Nanobody mutations against a MoaD/ThiS family protein from Betaproteobacteria

The target is a MoaD/ThiS family protein from Betaproteobacteria; its sequence is: MSVVHINLPVPLRKLAKGATSIECQANTVLDALLKLDEIDASISARLLEDDRSALKRYINVYVDGKHISKTGGLQTTLANSSKLEIVTAFAGG
The starting binder is a nanobody, numbered sequentially along the chain: QVQLVESGGGLVQAGGSLRLSCTASGYGFIIPMMAWYRQAPGKERELVAAIVGYSIKLYADSVKGRFTISRDNTKNTVSLQMDSLKPEDTAVYYCNAEARDIETGTIEEFWGQGTQVTVSS

Predicted starting complex, target first:
Amino acid sequence: MSVVHINLPVPLRKLAKGATSIECQANTVLDALLKLDEIDASISARLLEDDRSALKRYINVYVDGKHISKTGGLQTTLANSSKLEIVTAFAGG
Amino acid sequence: QVQLVESGGGLVQAGGSLRLSCTASGYGFIIPMMAWYRQAPGKERELVAAIVGYSIKLYADSVKGRFTISRDNTKNTVSLQMDSLKPEDTAVYYCNAEARDIETGTIEEFWGQGTQVTVSS
Repeated sequence: MSVVHINLPVPLRKLAKGATSIECQANTVLDALLKLDEIDASISARLLEDDRSALKRYINVYVDGKHISKTGGLQTTLANSSKLEIVTAFAGG
Repeated sequence: QVQLVESGGGLVQAGGSLRLSCTASGYGFIIPMMAWYRQAPGKERELVAAIVGYSIKLYADSVKGRFTISRDNTKNTVSLQMDSLKPEDTAVYYCNAEARDIETGTIEEFWGQGTQVTVSS
């Protein structure tokens, strides 16, 4: 199990008591995102499609500066001290 | 029914370290979350750090990288290791717990009395 750091986007911080950073143990990006439900059960549903197979359309995730679409998507493997950044994108013009 | 007892506050010079400790006691509760909040004069109480279960740690932006929260797996004792302290960390620090009553399943919130941390320049 790797110790990873998750930087929360502004819309999620209220659900995490105002925290901007989460530290947890996780092996993959999906594992990390699902662990956020231990903080508030609604969190992963805001990030993932209902079947947990993909991110919601407005959600982007980076690991150590790389978008996970380039590293294996939700199955991207995490190393100790990996930094996940969750970014909500505005889907406007 | 849950009592929170804090210790470890005090006066320290900037750049120094302190370790706060808080033990939760009482019968009939499971404690899924423990946290530290702080309140400086003239400011609102703010989250410093929280631990959910025993391993998921939440940090405020202002303390990230300097403070470490931890919890004893066999005791309801939470600690806050505070390194690289700054004068702006001066505040009363409060232990907080969300506790689930085993009988009713209801979540109740409990607070300690607070411990003063003063960081001099």
All structures and binding effects here are computed, by scoring modelled interfaces, and none is measured.

What happens when p.Leu58Ile is introduced into CDR2 of the starting nanobody, the first design to beat?

Prediction: the variant comes out far behind, so the starting design stays the best so far. Leu58 sits against the target's Ala16, Ala19, Ile22 and Ile39, a greasy patch. With Ile58 the model no longer settles on a dependable placement. Both side chains are oily and equal in size, so the likely problem is shape: isoleucine branches right beside the backbone.

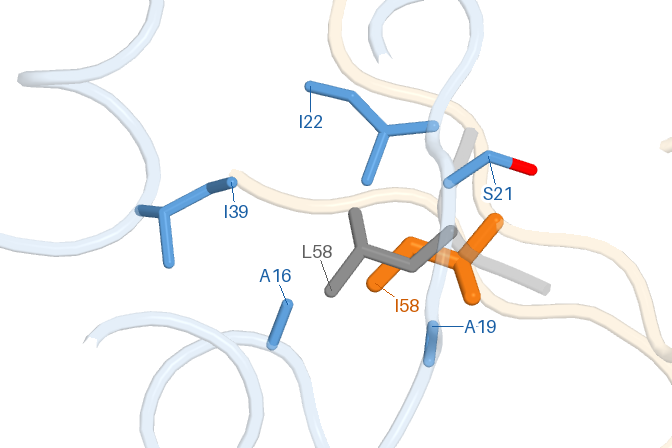
Close-up of p.Leu58Ile, with the old side chain gray, the new one orange and the target's Ala16, Ala19, Ser21, Ile22 and Ile39 blue. Each close-up shows one of several predicted models, with close polar atoms joined by dashes; the text goes by what most predictions agree on, which may be fewer bonds.

Does p.Ser55Ala, also in CDR2 of the starting design, change the picture?

Prediction: binding is essentially unchanged, and the starting design is kept. Ser55 only grazes the target's Glu23 and Cys24, and Ala55 does the same. The serine hydroxyl probably contributes little here, since removing it costs nothing noticeable.

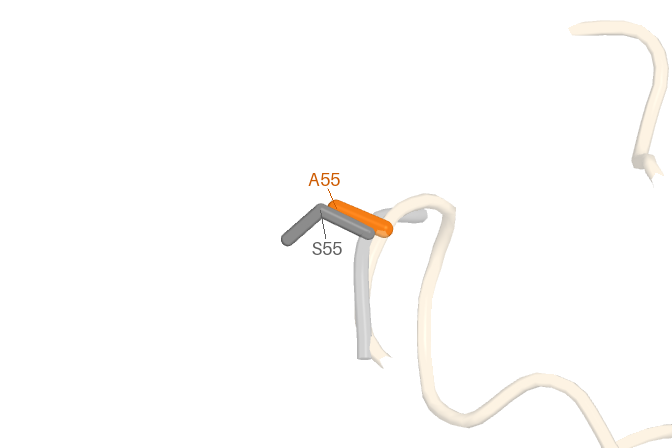
Close-up of p.Ser55Ala, with no target residue near enough to be drawn.

How does the starting design respond to p.Ile56Gln, one position further along CDR2?

Prediction: predicted affinity decreases sharply, and the mutation is not carried forward. Ile56 rests on the target's Glu38 and Ile39, whereas the model finds no reliable position for Gln56. A plausible reason is polarity: glutamine gives up the oily surface that isoleucine offers to Ile39.

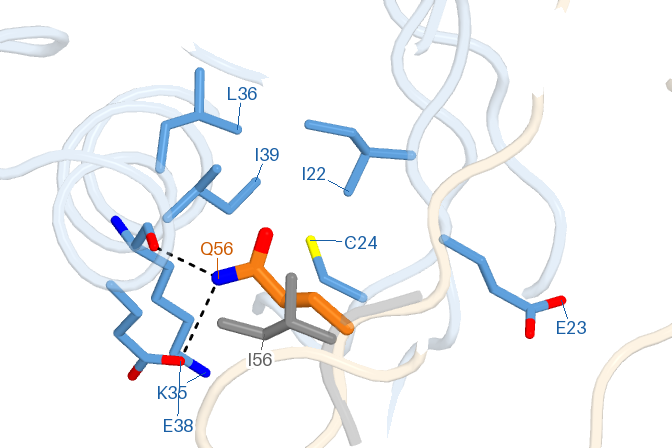
Close-up of p.Ile56Gln beside the target's Ile22, Glu23, Cys24, Lys35, Leu36, Glu38 and Ile39.

What if position 58 of the starting design receives an aromatic ring, through p.Leu58Tyr?

Prediction: this variant falls far behind, leaving the starting design in place. Leu58 touches Ala16, Ala19, Ile22 and Ile39 of the target; for Tyr58, no trustworthy arrangement emerges. Tyrosine is much bulkier and carries a polar hydroxyl, so it probably suits this small, oily site poorly.

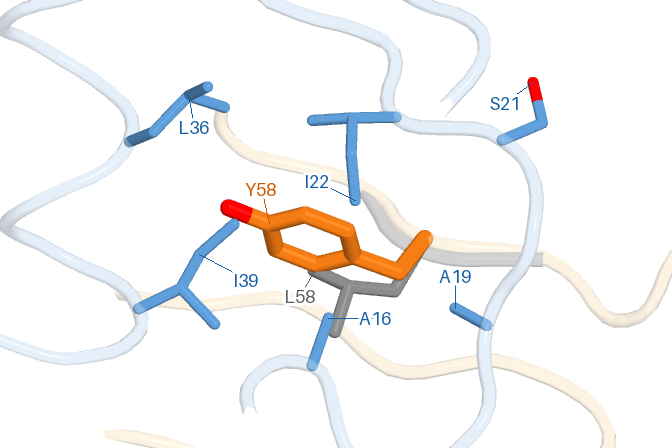
Close-up of p.Leu58Tyr, laid onto the earlier design's pose, with the target's Ala16, Ala19, Ser21, Ile22, Leu36 and Ile39.

Can a charged residue in CDR3 be exchanged for a large aromatic one, as in p.Glu98Trp on the starting design?

Prediction: the two versions score about level, so the starting design remains the reference. Glu98 forms a salt bridge with the target's Lys17, while Trp98 makes only slight contact with that lysine. The lost charge pairing seems to matter little overall, though the contacts do not show what makes up for it.

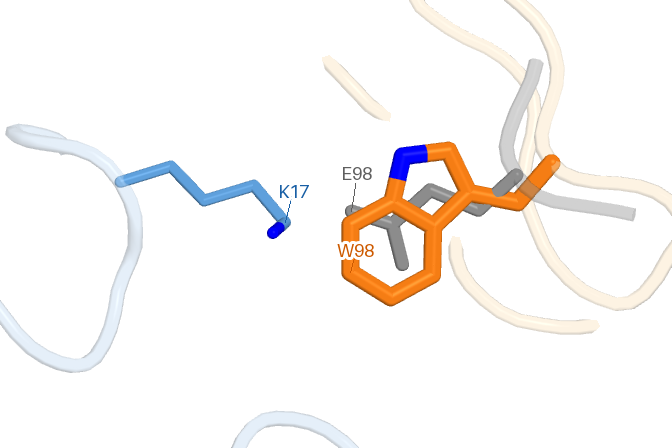
Close-up of p.Glu98Trp beside the target's Lys17.

What does p.Leu58Met do in CDR2 of the starting design?

Prediction: the variant comes out ahead, and becomes the best design so far. Met58 keeps the same neighbors as Leu58, namely Ala16, Ala19, Ile22 and Ile39 of the target. Methionine is oily, unbranched and flexible, which may let it fit this patch more comfortably, although the list of contacts is unchanged.

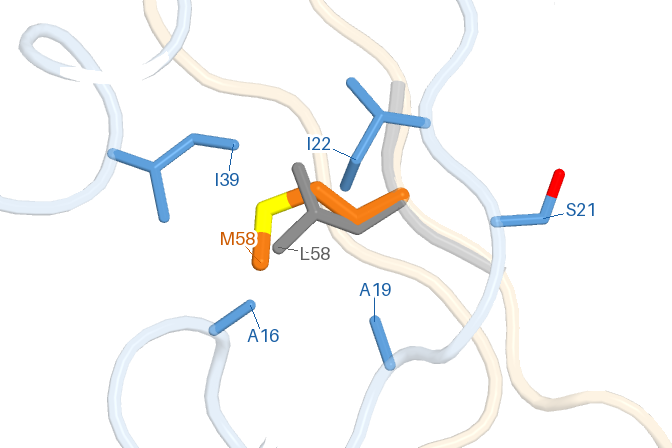
Close-up of p.Leu58Met with the target's Ala16, Ala19, Ser21, Ile22 and Ile39.

With Met58 now in place, what follows from p.Tyr59Met at the neighboring CDR2 position?

Prediction: binding is weaker in the model, and Tyr59 is retained. Before and after the change, residue 59 pairs backbone to backbone with the target's Thr20 and Ser21. Since those hydrogen bonds survive, the loss presumably comes from the side chain, but the contacts do not say how.

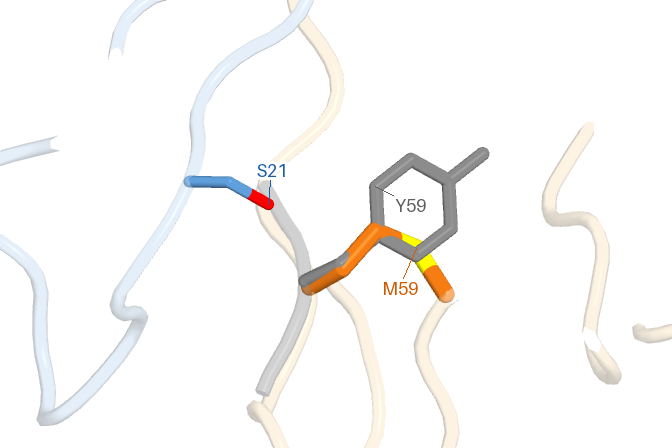
Close-up of p.Tyr59Met beside the target's Ser21.

And p.Tyr59Asn, a small polar replacement in the same Met58 design?

Prediction: predicted affinity drops by a large margin, so the mutation is set aside. Asn59 still makes the backbone hydrogen bonds with Thr20 and Ser21 that Tyr59 makes. Asparagine lacks tyrosine's size and aromatic ring, which may be what is missed, yet no recorded contact accounts for the size of the fall.

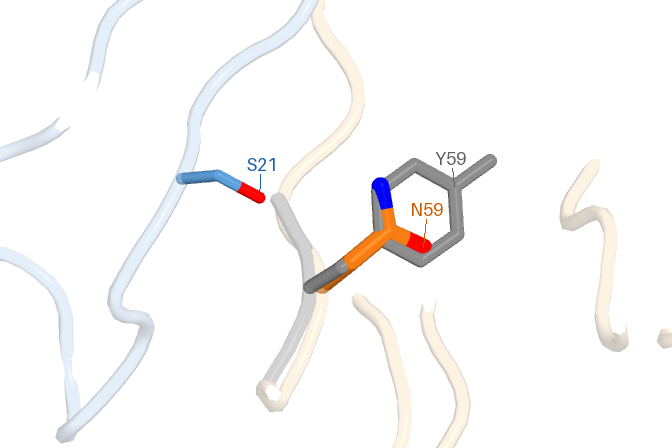
Close-up of p.Tyr59Asn beside the target's Ser21.

Is there room to trim position 56 in the Met58 design, with p.Ile56Val?

Prediction: the variant is on a par with the best design so far, which stays as it is. Ile56 lies against the target's Cys24, Glu38 and Ile39; Val56 keeps the last two and meets Lys35 instead of Cys24. Valine is slightly smaller but equally oily, a likely reason for the near tie.

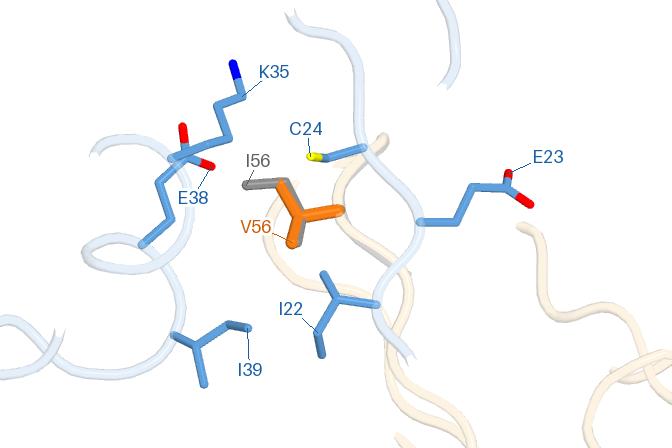
Close-up of p.Ile56Val with the target's Ile22, Glu23, Cys24, Lys35, Glu38 and Ile39.

What becomes of the best design so far when its Met58 is replaced, through p.Met58Val?

Prediction: it is predicted to weaken binding severely, and Met58 stays. The methionine's contacts with Ala16, Ala19, Ile22 and Ile39 of the target give way to an interface the model cannot place with any assurance. Valine is shorter and branches next to the backbone, so it probably fills this patch badly.

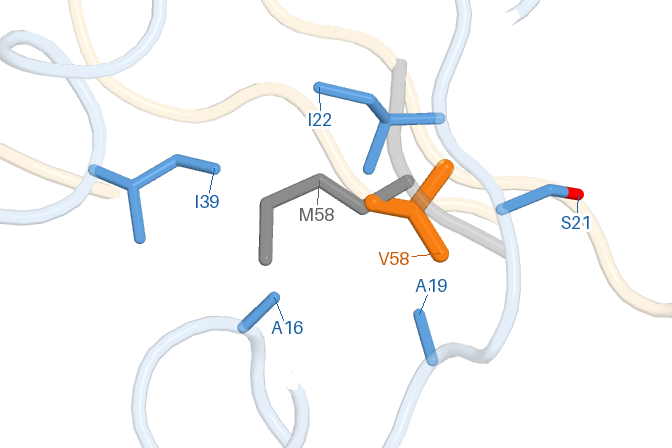
Close-up of p.Met58Val with the target's Ala16, Ala19, Ser21, Ile22 and Ile39.

Could an oily, non-aromatic side chain serve at position 59, as in p.Tyr59Leu on the Met58 design?

Prediction: the variant lands far behind, and Tyr59 is kept once more. Leu59 preserves the backbone hydrogen bonds with the target's Thr20 and Ser21. Losing the ring may again be the cost, but the unchanged contacts leave the result largely unexplained.

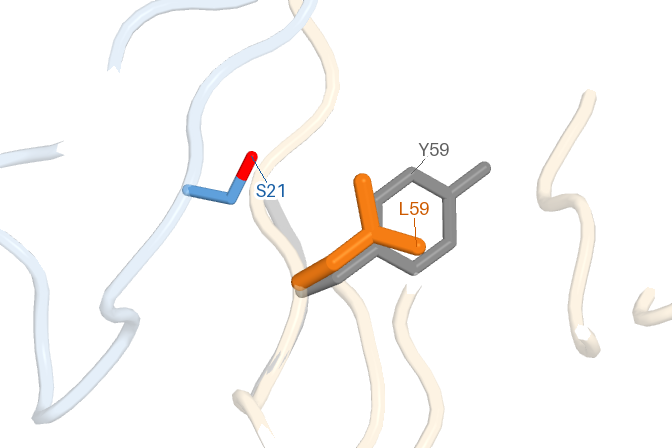
Close-up of p.Tyr59Leu beside the target's Ser21.

What does a negative charge bring at position 55, when p.Ser55Glu is added to the Met58 design?

Prediction: predicted binding is stronger, and the design with Glu55 and Met58 becomes the best so far. Ser55 lightly touches the target's Glu23 and Cys24, and Glu55 extends that light contact to Gln25. The longer side chain probably helps by reaching further, with its charge free to find a partner such as the nearby Lys35.

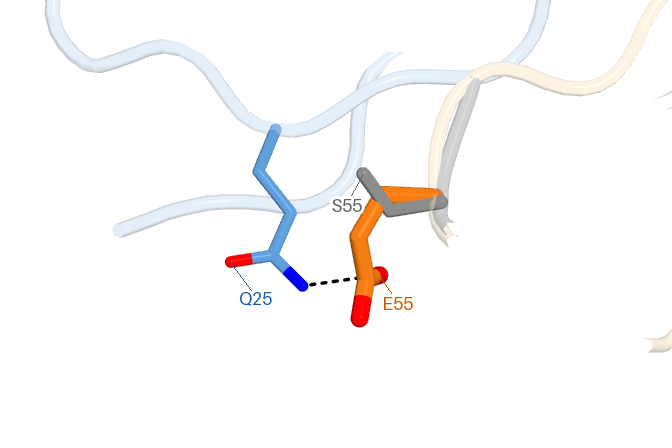
Close-up of p.Ser55Glu beside the target's Gln25.

What about a site away from the interface, with p.Glu109Asn in CDR3 of the best design so far?

Prediction: the variant comes out ahead and is carried forward, so the best design so far now holds Glu55, Met58 and Asn109. Neither Glu109 nor Asn109 has a lasting contact with the target. The mutation removes a negative charge, but nothing in the contacts explains why that should help.

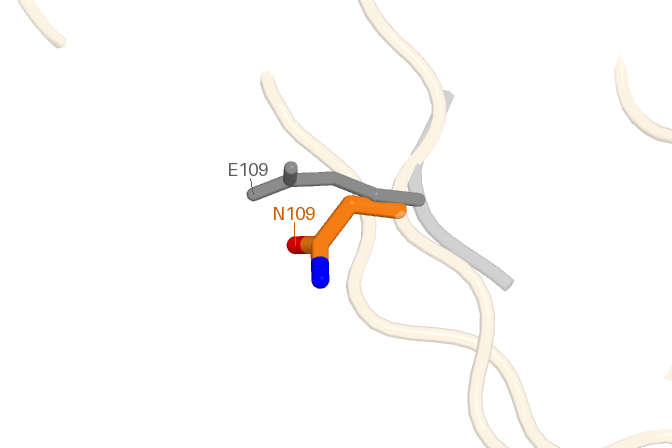
Close-up of p.Glu109Asn, with no target residue near enough to be drawn.

How does this updated design take p.Tyr59Thr?

Prediction: the variant is behind, and Tyr59 remains. Thr59 retains the backbone hydrogen bonds with the target's Thr20 and Ser21. Elsewhere, Met58 gains contact with Lys17, while the Glu55 side chain loses its hydrogen bond to the backbone of Gln25. That loss may contribute, alongside the exchange of a large aromatic side chain for a small one.

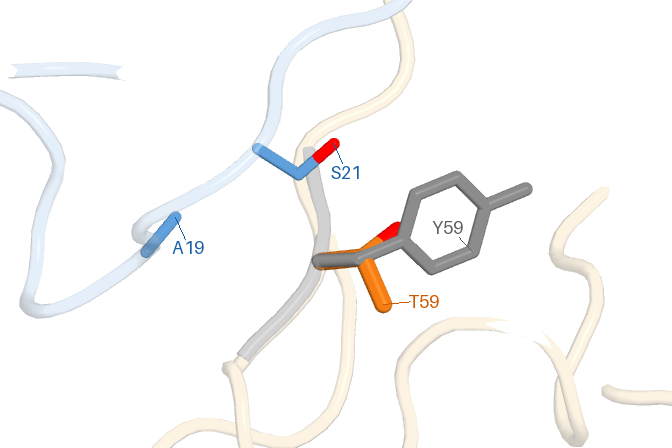
Close-up of p.Tyr59Thr with the target's Ala19 and Ser21.

What does p.Val52Pro, at the start of CDR2, do to the best design so far?

Prediction: predicted binding is far weaker, and Val52 is kept. Val52 leans on the target's Glu38, whereas Pro52 touches Ile39. The backbones of Tyr54 and Glu55 gain hydrogen bonds to Glu38, but Glu55 loses its contacts with Gln25 and ends up near Glu38, which has the same charge. Proline's rigid ring probably shifts the loop into this less favorable arrangement.

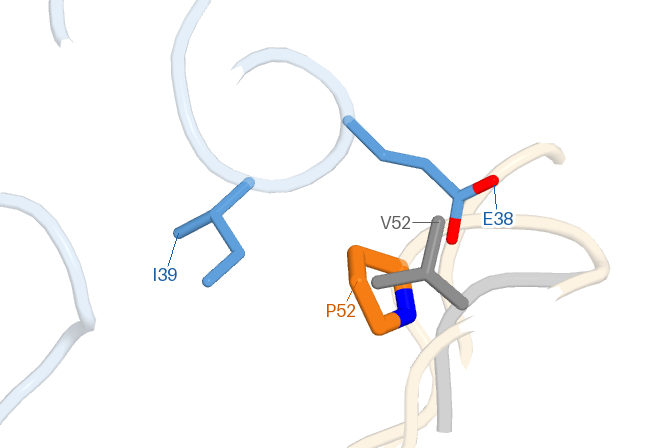
Close-up of p.Val52Pro with the target's Glu38 and Ile39.

Would a much larger side chain work at position 56, as in p.Ile56Trp on the same design?

Prediction: affinity is predicted to decrease greatly, and Ile56 stays. The isoleucine's contacts with the target's Glu38 and Ile39 are replaced by a placement too uncertain to rely on. Tryptophan is probably too big for the space isoleucine occupies.

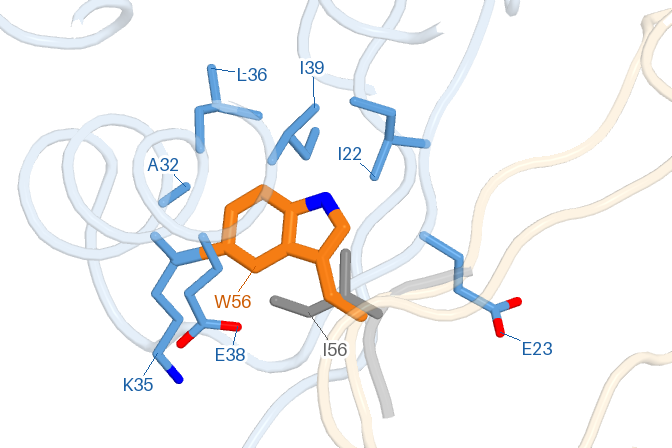
Close-up of p.Ile56Trp with the target's Ile22, Glu23, Ala32, Lys35, Leu36, Glu38 and Ile39.

And p.Ile56Leu, which keeps the size of the side chain but alters its shape?

Prediction: there is no real difference from the best design so far, which is left unchanged. Leu56 touches more of the target than Ile56 does, adding Ile22, Cys24 and Lys35 to Glu38 and Ile39. At the same time, Glu55 loses its contacts with Gln25 and its salt bridge with Lys35. These gains and losses may roughly cancel.

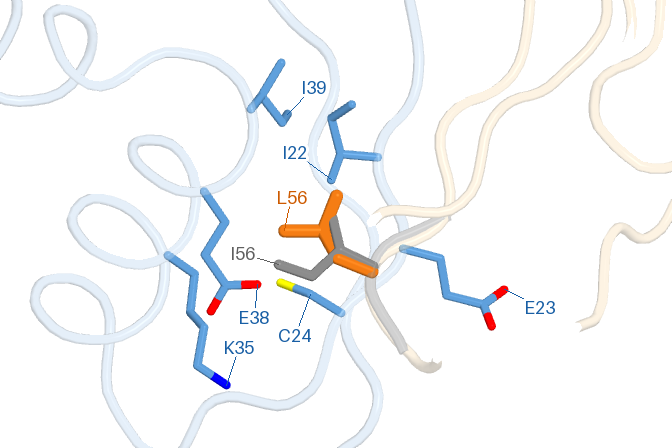
Close-up of p.Ile56Leu with the target's Ile22, Glu23, Cys24, Lys35, Glu38 and Ile39.

What if leucine returns to position 58, through p.Met58Leu, now that Glu55 and Asn109 are present?

Prediction: the variant falls behind, so Met58 is retained. Leu58 reaches the same target residues as Met58: Ala16, Ala19, Ile22 and Ile39. However, the Glu55 side chain loses its hydrogen bond to the backbone of Gln25. Methionine's flexibility may suit both the patch and its neighbor better.

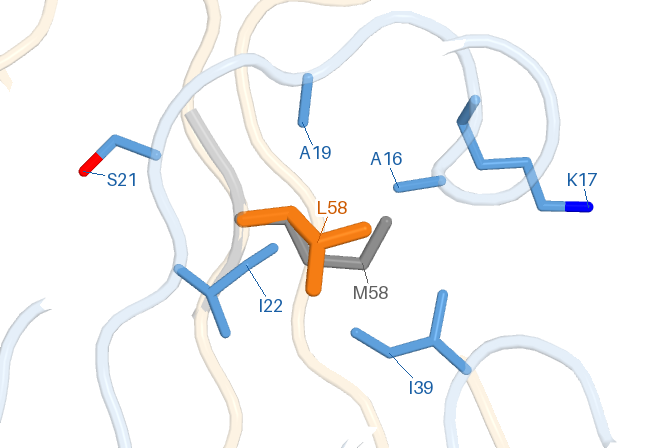
Close-up of p.Met58Leu with the target's Ala16, Lys17, Ala19, Ser21, Ile22 and Ile39.

Finally, how does p.Ile56Tyr fare on the best design so far?

Prediction: it comes out far behind, and Ile56 stays. The contacts with the target's Glu38 and Ile39 are no longer modelled dependably once Tyr56 is there. Tyrosine's bulk and polar hydroxyl probably make it a poor substitute for a compact, oily side chain.

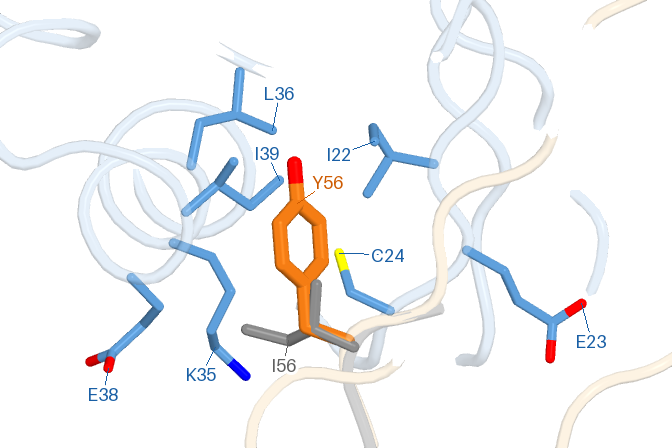
Close-up of p.Ile56Tyr, laid onto the earlier design's pose, with the target's Ile22, Glu23, Cys24, Lys35, Leu36, Glu38 and Ile39.

Which design is the overall best? It is the starting nanobody with p.Ser55Glu/p.Leu58Met/p.Glu109Asn, predicted to bind far more strongly than the start: QVQLVESGGGLVQAGGSLRLSCTASGYGFIIPMMAWYRQAPGKERELVAAIVGYEIKMYADSVKGRFTISRDNTKNTVSLQMDSLKPEDTAVYYCNAEARDIETGTIENFWGQGTQVTVSS

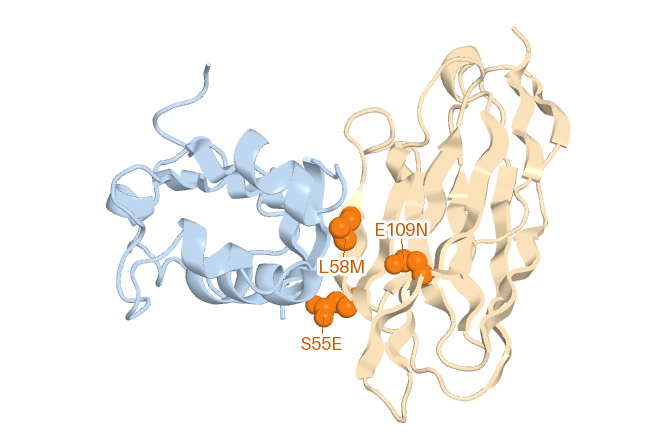
The whole final complex, with the target pale blue, the binder pale orange and the side chains that differ from the start shown as orange spheres.

What, then, does this target want from a binder? The predictions favor a CDR2 that lies along the target strand from Thr20 to Gln25 and also reaches the helix residues Lys35, Glu38 and Ile39. At position 58, they favor methionine, with leucine second; isoleucine, valine and tyrosine all do far worse, so branching beside the backbone and aromatic bulk are best avoided. Position 56 needs a compact, oily side chain: isoleucine, valine and leucine are nearly equal, while glutamine, tryptophan and tyrosine fail badly in the models.

Position 55 tolerates serine or alanine but favors glutamate, which in the final model bonds to the backbone of Gln25 and pairs with Lys35. Position 59 favors tyrosine over methionine, threonine, asparagine and leucine, even though the backbone bonds persist in every case, so the reason stays open. Position 52 should keep valine rather than proline. The salt bridge from Glu98 to Lys17 looks dispensable, at least in the starting design, and the benefit of Asn109 has no visible cause.

Other modelled contacts were never varied: Met33 and Leu47 near Lys17, Lys57 paired with Glu23, Asp61 bonded through its backbone to Thr20, and Lys64 beside Ser21. Keeping them is the cautious choice, but how much each one matters is unknown.